# Reshaping a nanobody against an Enterococcus Lar protein

We started from a 126-residue nanobody, set against a largely helical patch on a Lar-family restriction alleviation protein from Enterococcus. The structures were predictions, and the binding outcomes were computed from their interfaces, with nothing measured.

The target, possibly one domain of the protein: MDVKSYNEKYLGEKKPTLCPRCGISTLDKTPSRNAMSRHEQGIYICSACGTDEAMRDYSGTTLNIDQWVVTHW

The starting nanobody: QVQLQESGGGLVQAGGSLRLSCAASERISSFLLVGWFRQGPGKEREFAAAILPLLGTTYYADSVKGRFTISRDNDKNTVYLQMNSLKPDDTAVYYCAAMVHLRGYADPGPGNFDYWGQGTQVTVSS

In silico complex, binder last:
């Protein structure tokens, strides 16, 4: 599924929604309580995934968008 | 208020192993990140390893990769650091730390961690 379309649906519905990056944790219905991706502009991800992006950027092991679970939905 | 208590430090010969434990007063799955830092004599506190308790993802400093393993037991609210193939340079006070607030940072600096244990001494003799 396209990550931008998934994000627009989340923003429009404003309910707890599965994180598009990990598929394990949920986004809070309030967008500002979540993390925003450092790599996919304007896309909300769970706080654990936001932390993982930061740690991977530090180590040079940043995930490609193809590794986000939503792209295989 | 989160409390973290380290244990398992001690004196060990080079090439030996130790397992450190960090027991938390609250569920570790509510933390964004739990990590181990260390401070050797005359040195600044440096990152060693971290784990995302929710996802299980682990991270290591280059100096400990392949020798140290971080893990968690959510039922015991405990994070472990298994330290193998210890070297004299691993001699340090080891601190457990927890991050509970989301940060816009690019590295695992100690200033990004909200709660700290009091530390446990690890001494590796030649």
């Amino acid at each position: 599924m396209d990550v931008k379309s998934y994000n627009e649906k989340y923003l429009g519905e404003k309910k707890p929604t599965l994180c598009p990056r990990c598929g394990i944790s949920t986004l809070d219905k309030t967008p500002s309580r979540n993390a925003m991706s450092r790599h996919e502009q304007g896309i909300y991800i769970c706080s654990a995934c936001g932390t993982d992006e930061a740690m991977r950027d530090y180590s040079g092991t940043t995930l490609n968008i193809d590794q986000w679970v939503v792209t295989h939905w | 208020q989160v409390q973290l208590q380290e244990s398992g430090g001690g004196l060990v010969q080079a090439g030996g192993s130790l397992r450190l434990s960090c027991a938390a007063s609250e569920r570790i799955s509510s933390f964004l990140l739990v990590g181990w830092f260390r401070q050797g004599p005359g040195k600044e506190r440096e990152f060693a390893a971290a784990i995302l308790p929710l996802l299980g993802t682990t991270y290591y400093a280059d100096s400990v990769k392949g020798r140290f393993t971080i893990s968690r037991d959510n039922d015991k609210n405990t994070v472990y650091l298994q330290m193998n193939s210890l070297k004299p340079d691993d001699t340090a006070v080891y601190y457990c730390a927890a991050m509970v607030h989301l940060r816009g940072y690019a590295d695992p600096g100690p200033g990004n961690f909200d709660y700290w244990g009091q530390g446990t001494q690890v001494t590796v003799s030649s």

Numbering runs sequentially along each chain, without an antibody scheme. From CDR1, L32 rested on target S47, and L33 on target T51 and M55. In CDR2, L52 lay against target T51 and D52, L55 reached target C22, I24 and A48, and Y59 hydrogen-bonded to target D52 while covering target M55. From CDR3, L102 met target A35 and S47, R103 made a backbone hydrogen bond with target R38, and D107 and P108 leaned on target Y58.

Each round changed the best nanobody so far, which we'll call the parent.

## H101P and L102K

We began in CDR3, with H to P at position 101 and L to K at position 102. According to the prediction, this variant bound about as well as the parent, which stayed. Position 101 had no lasting contact either way. The lysine traded leucine's packing for a backbone hydrogen bond with target S47, a bond that needs no particular side chain.

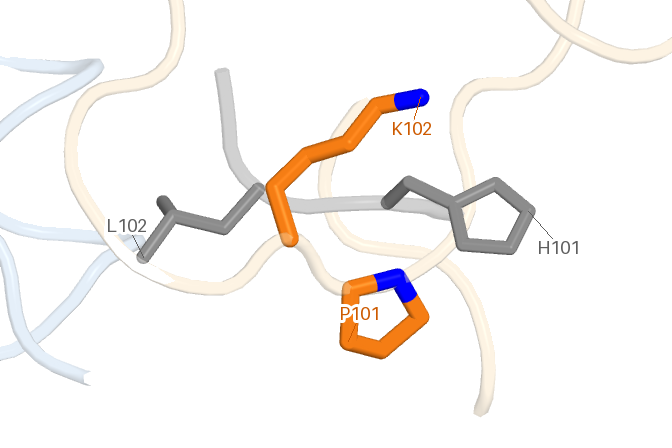
L102K and H101P, old binder overlaid on the new pose, with old side chains gray, new ones orange and no target residue (otherwise blue) near enough to draw. These views use one predicted model apiece and draw its polar contacts as dashes; only those that persist from model to model count as bonds in the text.

## L55Y and T57H

Next came L to Y at position 55 and T to H at position 57. For predicted binding, the pair was highly detrimental. The tyrosine left target C22 but hydrogen-bonded to target S25, and the histidine bonded to target D52. Those contacts don't explain the loss, but they show that extra hydrogen bonds guarantee nothing.

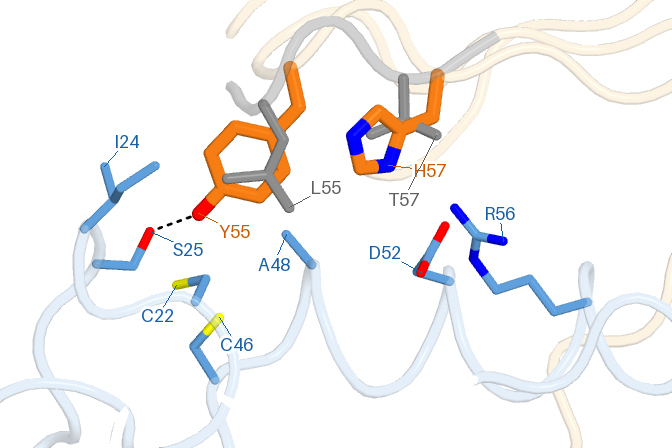
L55Y and T57H near target C22, I24, S25, A48 and D52.

## L52H and Y59N

Changing L to H at position 52 and Y to N at position 59 seemed, in the model, to hurt badly. No reliable pose emerged. Both original residues had sat on the target's helix, so plausibly the polar replacements covered it poorly.

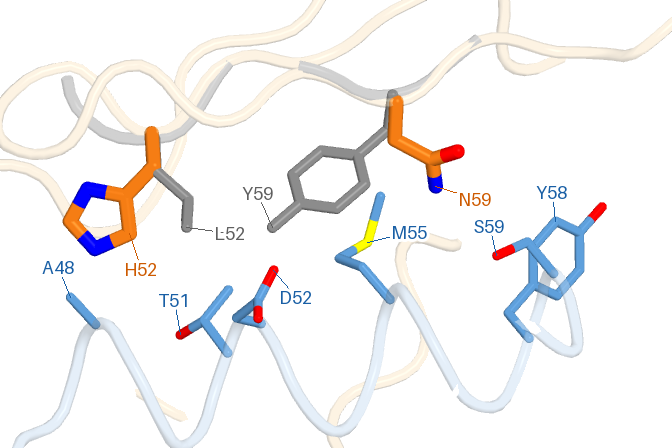
L52H and Y59N, overlaid on the parent's pose, near target T51, D52 and M55.

## L33S and D107N

With L to S at position 33 and D to N at position 107, modeling suggested a large loss of affinity. The small serine only grazed target T51 and M55, and the asparagine left target Y58. Lost packing was a likely cause, though we couldn't divide the blame.

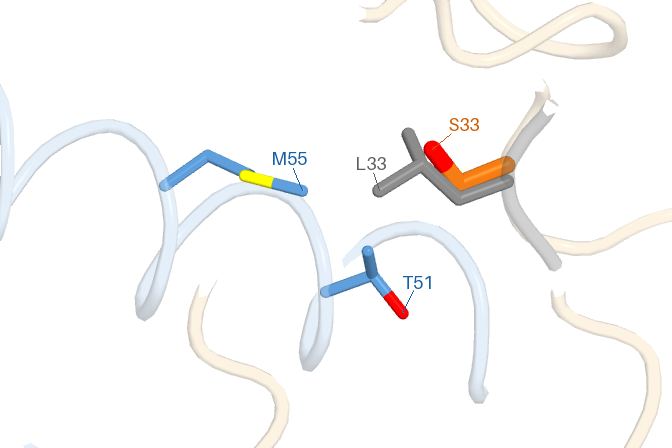
L33S beside target T51 and M55.

## L52P and Y59L

For L to P at position 52 and Y to L at position 59, the computed verdict was much worse binding. Proline lost hold of target T51 and D52. The new leucine kept tyrosine's contact with target M55 but had no hydroxyl to offer target D52.

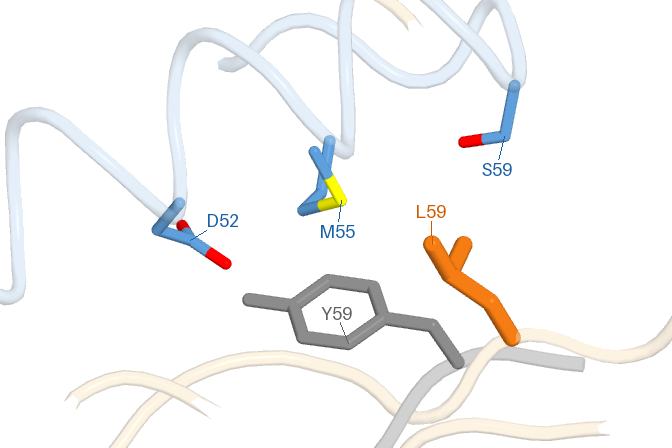
Y59L beside target D52, M55 and S59.

## L52Y and Y105A

Given L to Y at position 52 and Y to A at position 105, the complex was expected to form far less readily. The model found no convincing placement. A ring may have crowded target T51 and D52, although the alanine also removed a side chain that had brushed target R38 and A54.

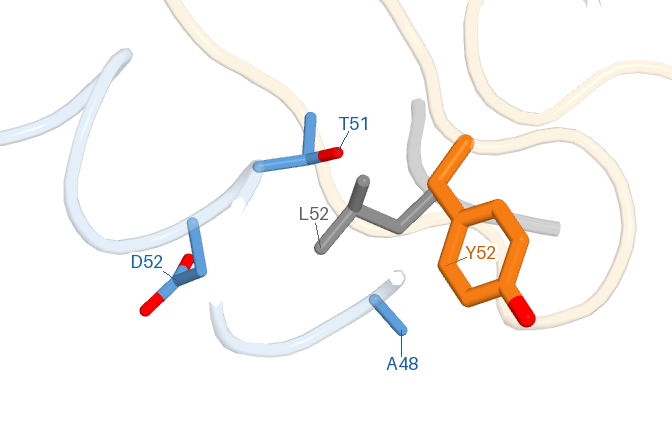
L52Y beside target A48, T51 and D52.

## L32M and Y59Q

This round brought L to M at position 32 and Y to Q at position 59. According to the prediction, the variant bound worse than the parent. Flexible methionine spread from target S47 onto A48 and T51, while glutamine left target D52 and M55 for Y58. The wider reach evidently didn't rescue the pair.

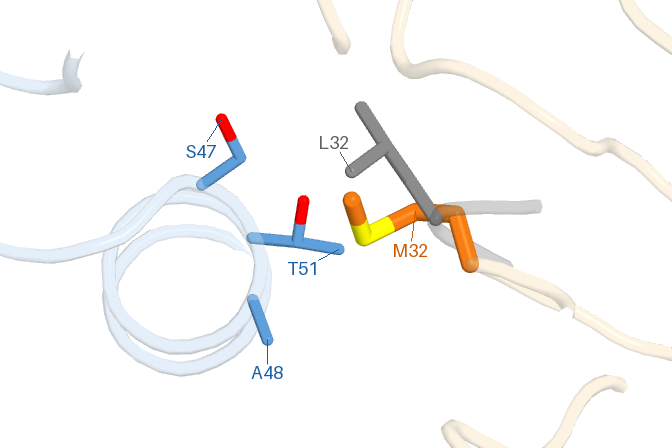
L32M against target S47, A48 and T51.

## L32S and T57N

Together, L to S at position 32 and T to N at position 57 were strongly detrimental to modeled binding. Serine hardly reached target S47, while asparagine hydrogen-bonded to target D52. The nanobody shifted, pulling CDR3 off target Y58 and bringing its R103 near target R33, an unfavorable meeting of positive charges.

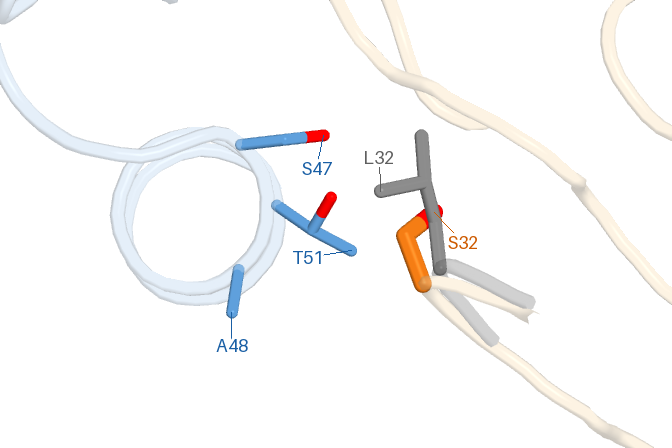
L32S near target S47, A48 and T51.

## L32Q and L52F

Then L to Q at position 32 and L to F at position 52 seemed to hurt predicted binding severely. Both leucines had rested on the helix, and with a polar amide and a bulky ring in their places, the pose was too uncertain to interpret.

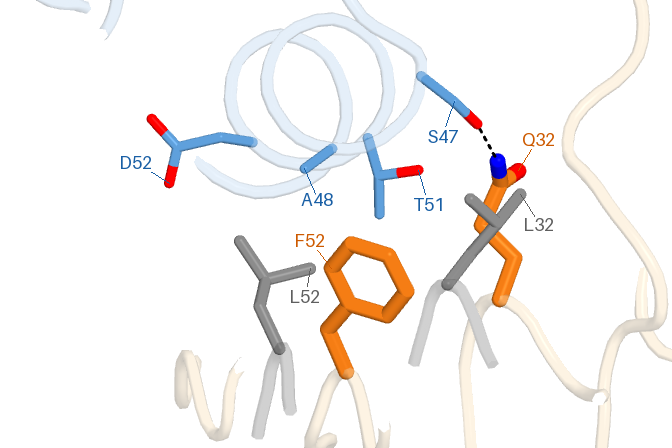
L32Q and L52F near target S47, A48, T51 and D52.

## F31L

Upon F to L at position 31, modeling suggested that the nanobody gained affinity, and this became the parent. Neither side chain held a consistent target contact, so the effect was presumably indirect. Perhaps the smaller residue helped CDR1 settle: its neighbor L32 now lay on target A48 as well as S47.

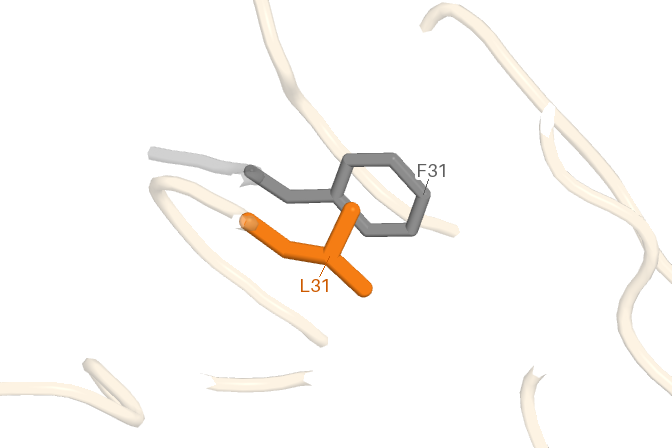
F31L, with no target residue near enough to draw.

## L102R and R103Y

For L to R at position 102 and R to Y at position 103, the computed verdict was roughly steady binding, so we kept the parent. The new arginine only skimmed target S47, while tyrosine took a previously unengaged position onto target R33. The pose moved and CDR3 left target Y58, so gains and losses may have canceled.

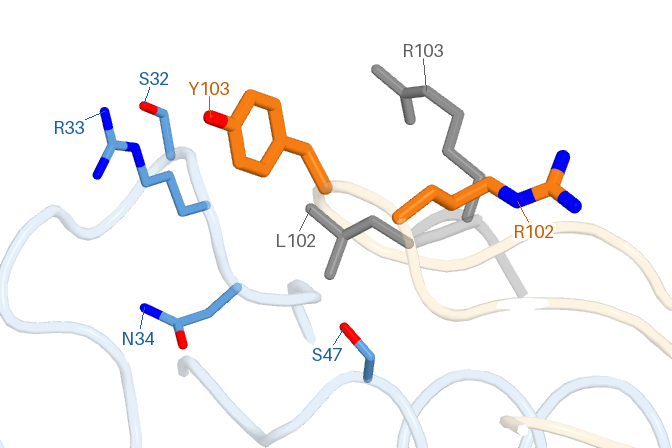
L102R and R103Y near target S32, R33, N34 and S47.

## L32V

With L to V at position 32, the complex was predicted to form much less readily. Valine touched target T51 but gave up S47 and A48. Because this change came alone, we could blame it directly. Valine is shorter and branches nearer the backbone, which suggested that shape mattered as well as hydrophobicity.

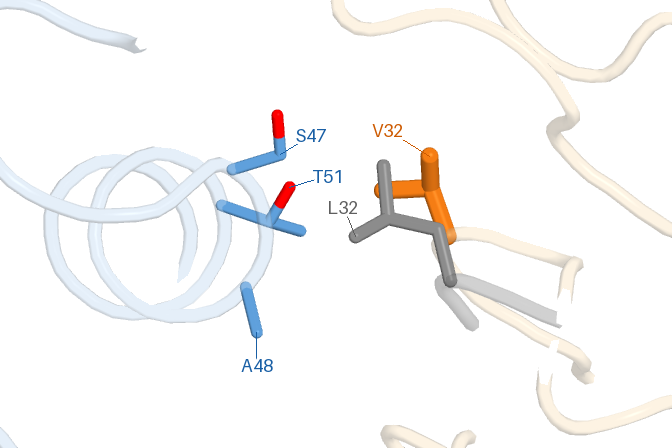
L32V near target S47, A48 and T51.

## L102Y and Y105W

Back in CDR3 came L to Y at position 102 and Y to W at position 105. According to the prediction, the variant bound better and became the parent. Where leucine had met only target S47, tyrosine also covered A35 and G50, small residues that leave room for a ring. Tryptophan merely brushed target R38. The broader packing was an attractive explanation, but neither change was tested alone.

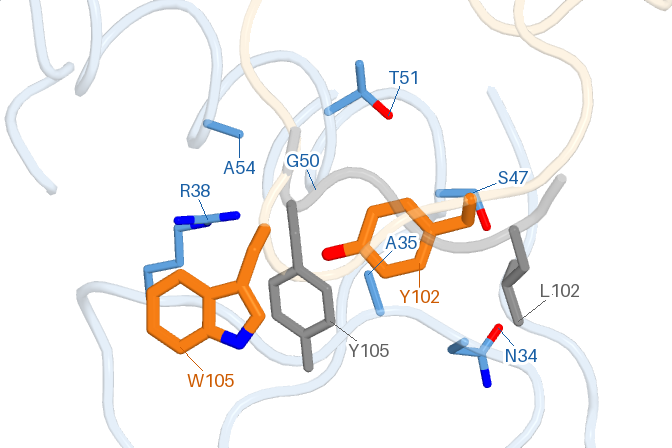
L102Y and Y105W among target A35, R38, S47, G50 and A54.

## L32I and L52P

For computed binding, L to I at position 32 with L to P at position 52 was very detrimental. Isoleucine, branched like valine, likewise exchanged target S47 and A48 for T51. Proline again failed to hold target T51 and D52.

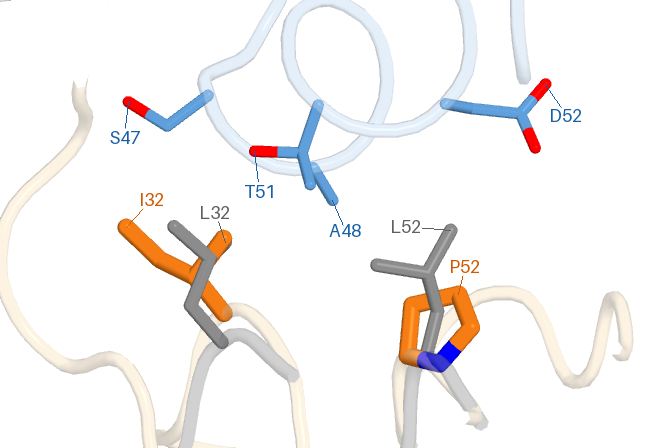
L32I and L52P near target S47, A48, T51 and D52.

## D107H

The change of D to H at position 107 seemed to do little to predicted binding, and the parent stayed. Both residues only grazed target M55 and Y58, so the negative charge apparently contributed little here.

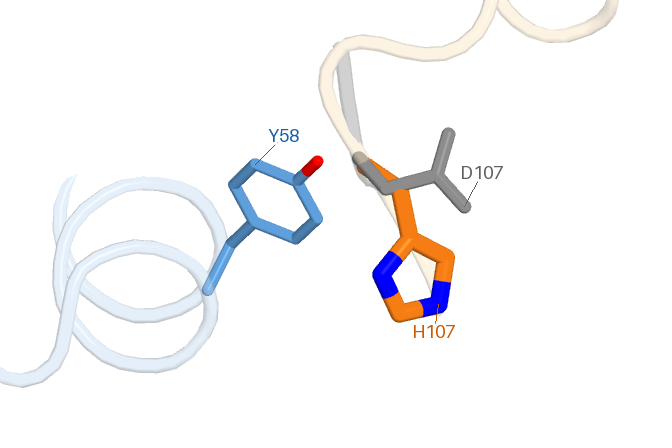
D107H beside target Y58.

## L32F and L52I

After L to F at position 32 and L to I at position 52, modeling suggested that the nanobody lost much of its affinity. Phenylalanine kept target S47 but lost A48, and isoleucine retained target T51 and D52. Such modest differences hardly explained the drop, though the fit may have demanded leucine's exact shape.

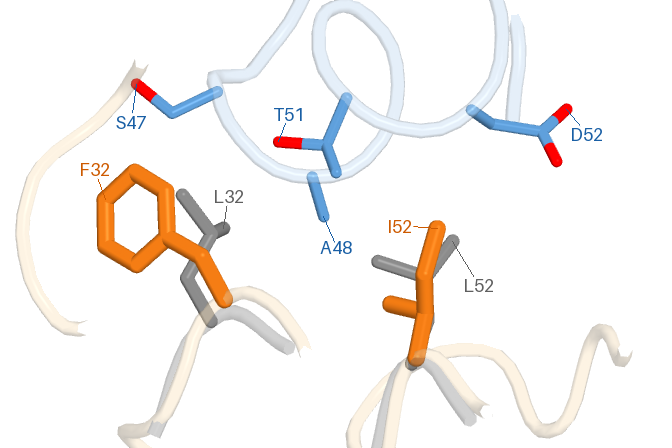
L32F and L52I near target S47, A48, T51 and D52.

## L52K and T57N

For L to K at position 52 and T to N at position 57, the modeled verdict was sharply worsened binding. Lysine might have seemed a natural partner for target D52, but no trustworthy pose appeared. Burying a charge where leucine had packed may have been too costly.

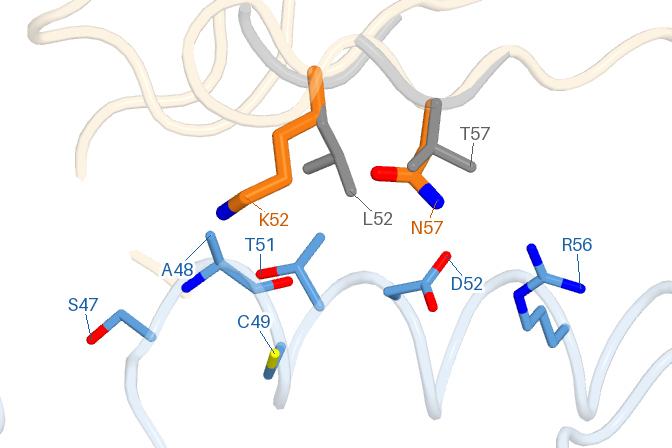
L52K and T57N, overlaid on the parent's pose, near target T51, D52 and R56.

## T57E and Y102D

With T to E at position 57 and Y to D at position 102, the complex was expected to form about as readily, and the parent remained. Glutamate made a salt bridge with target R56 but sat near the like-charged D52. Aspartate surrendered most of tyrosine's packing, while the nanobody's W105 settled onto target T51 and A54 and made a backbone hydrogen bond with target R38. That may have compensated; either way, the ring at 102 wasn't indispensable.

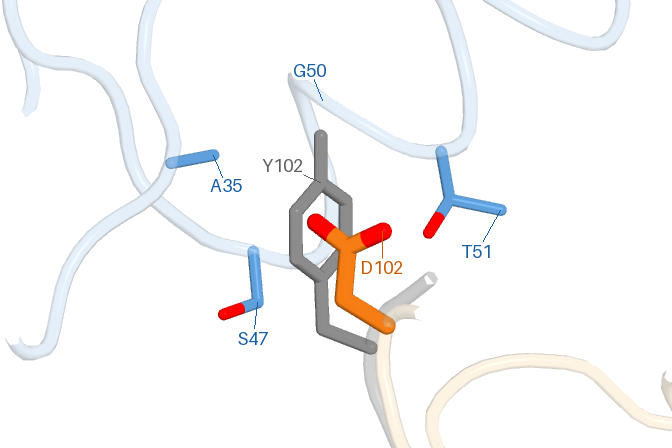
Y102D near target A35, S47, G50 and T51.

## P53M and Y59I

In CDR2 came P to M at position 53 and Y to I at position 59. According to the prediction, this variant bound better, and it became the parent. Isoleucine gave up the hydrogen bond to target D52 and lay against target M55 and Y58, both good hydrophobic partners. Position 53 had no persistent contact before or after, though removing proline could have relaxed the loop. The credit belonged to the pair.

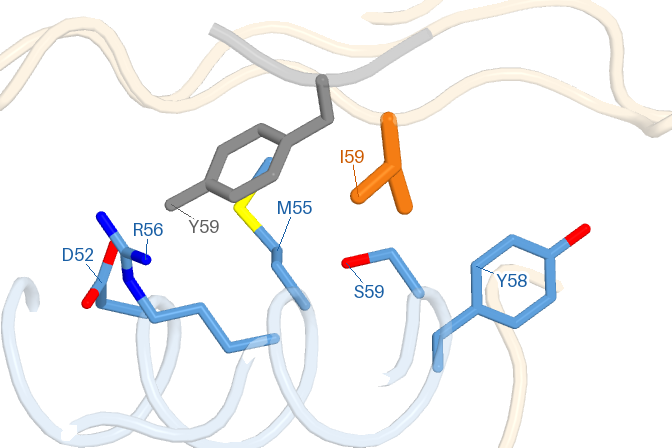
Y59I near target D52, M55 and Y58.

## What this target wants

That variant was the best overall, predicted to bind far better than the start through a confidently modeled interface. It carried F to L at position 31, P to M at 53, Y to I at 59, L to Y at 102 and Y to W at 105.

Its sequence: QVQLQESGGGLVQAGGSLRLSCAASERISSLLLVGWFRQGPGKEREFAAAILMLLGTTIYADSVKGRFTISRDNDKNTVYLQMNSLKPDDTAVYYCAAMVHYRGWADPGPGNFDYWGQGTQVTVSS

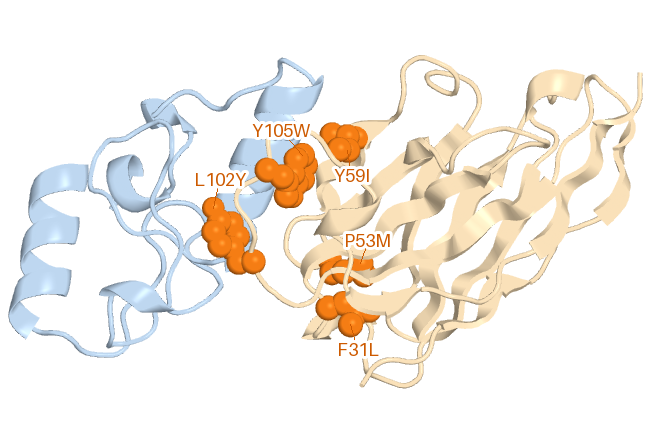
The final complex, target pale blue and binder pale orange, with side chains that differ from the start as orange spheres.

The predictions favored hydrophobic cover along the target's helix. They wanted leucine at nanobody position 32, over target S47 and A48, and at 52, over target A48, T51, D52 and M55. Every variant replacing either fared worse, although 52 was never changed alone. The nanobody's L33 covered target T51 and M55, its L54 covered target I24 and A48, and its I59, P108 and framework F47 gathered around target Y58.

In CDR3, the favored pair was Y102, over target A35, S47 and G50, and W105, on target A54 and M55. Positions 102, 103 and 107 nevertheless tolerated quite different residues. Changes without direct contacts, such as leucine at 31, also deserved attention.

The predictions argued against shrinking, enlarging, rebranching or charging the central leucines, and against trading packing for hydrogen bonds. The nanobody's own T57 bonded to target D52 in the final model, yet no variant with a larger polar residue there improved predicted binding.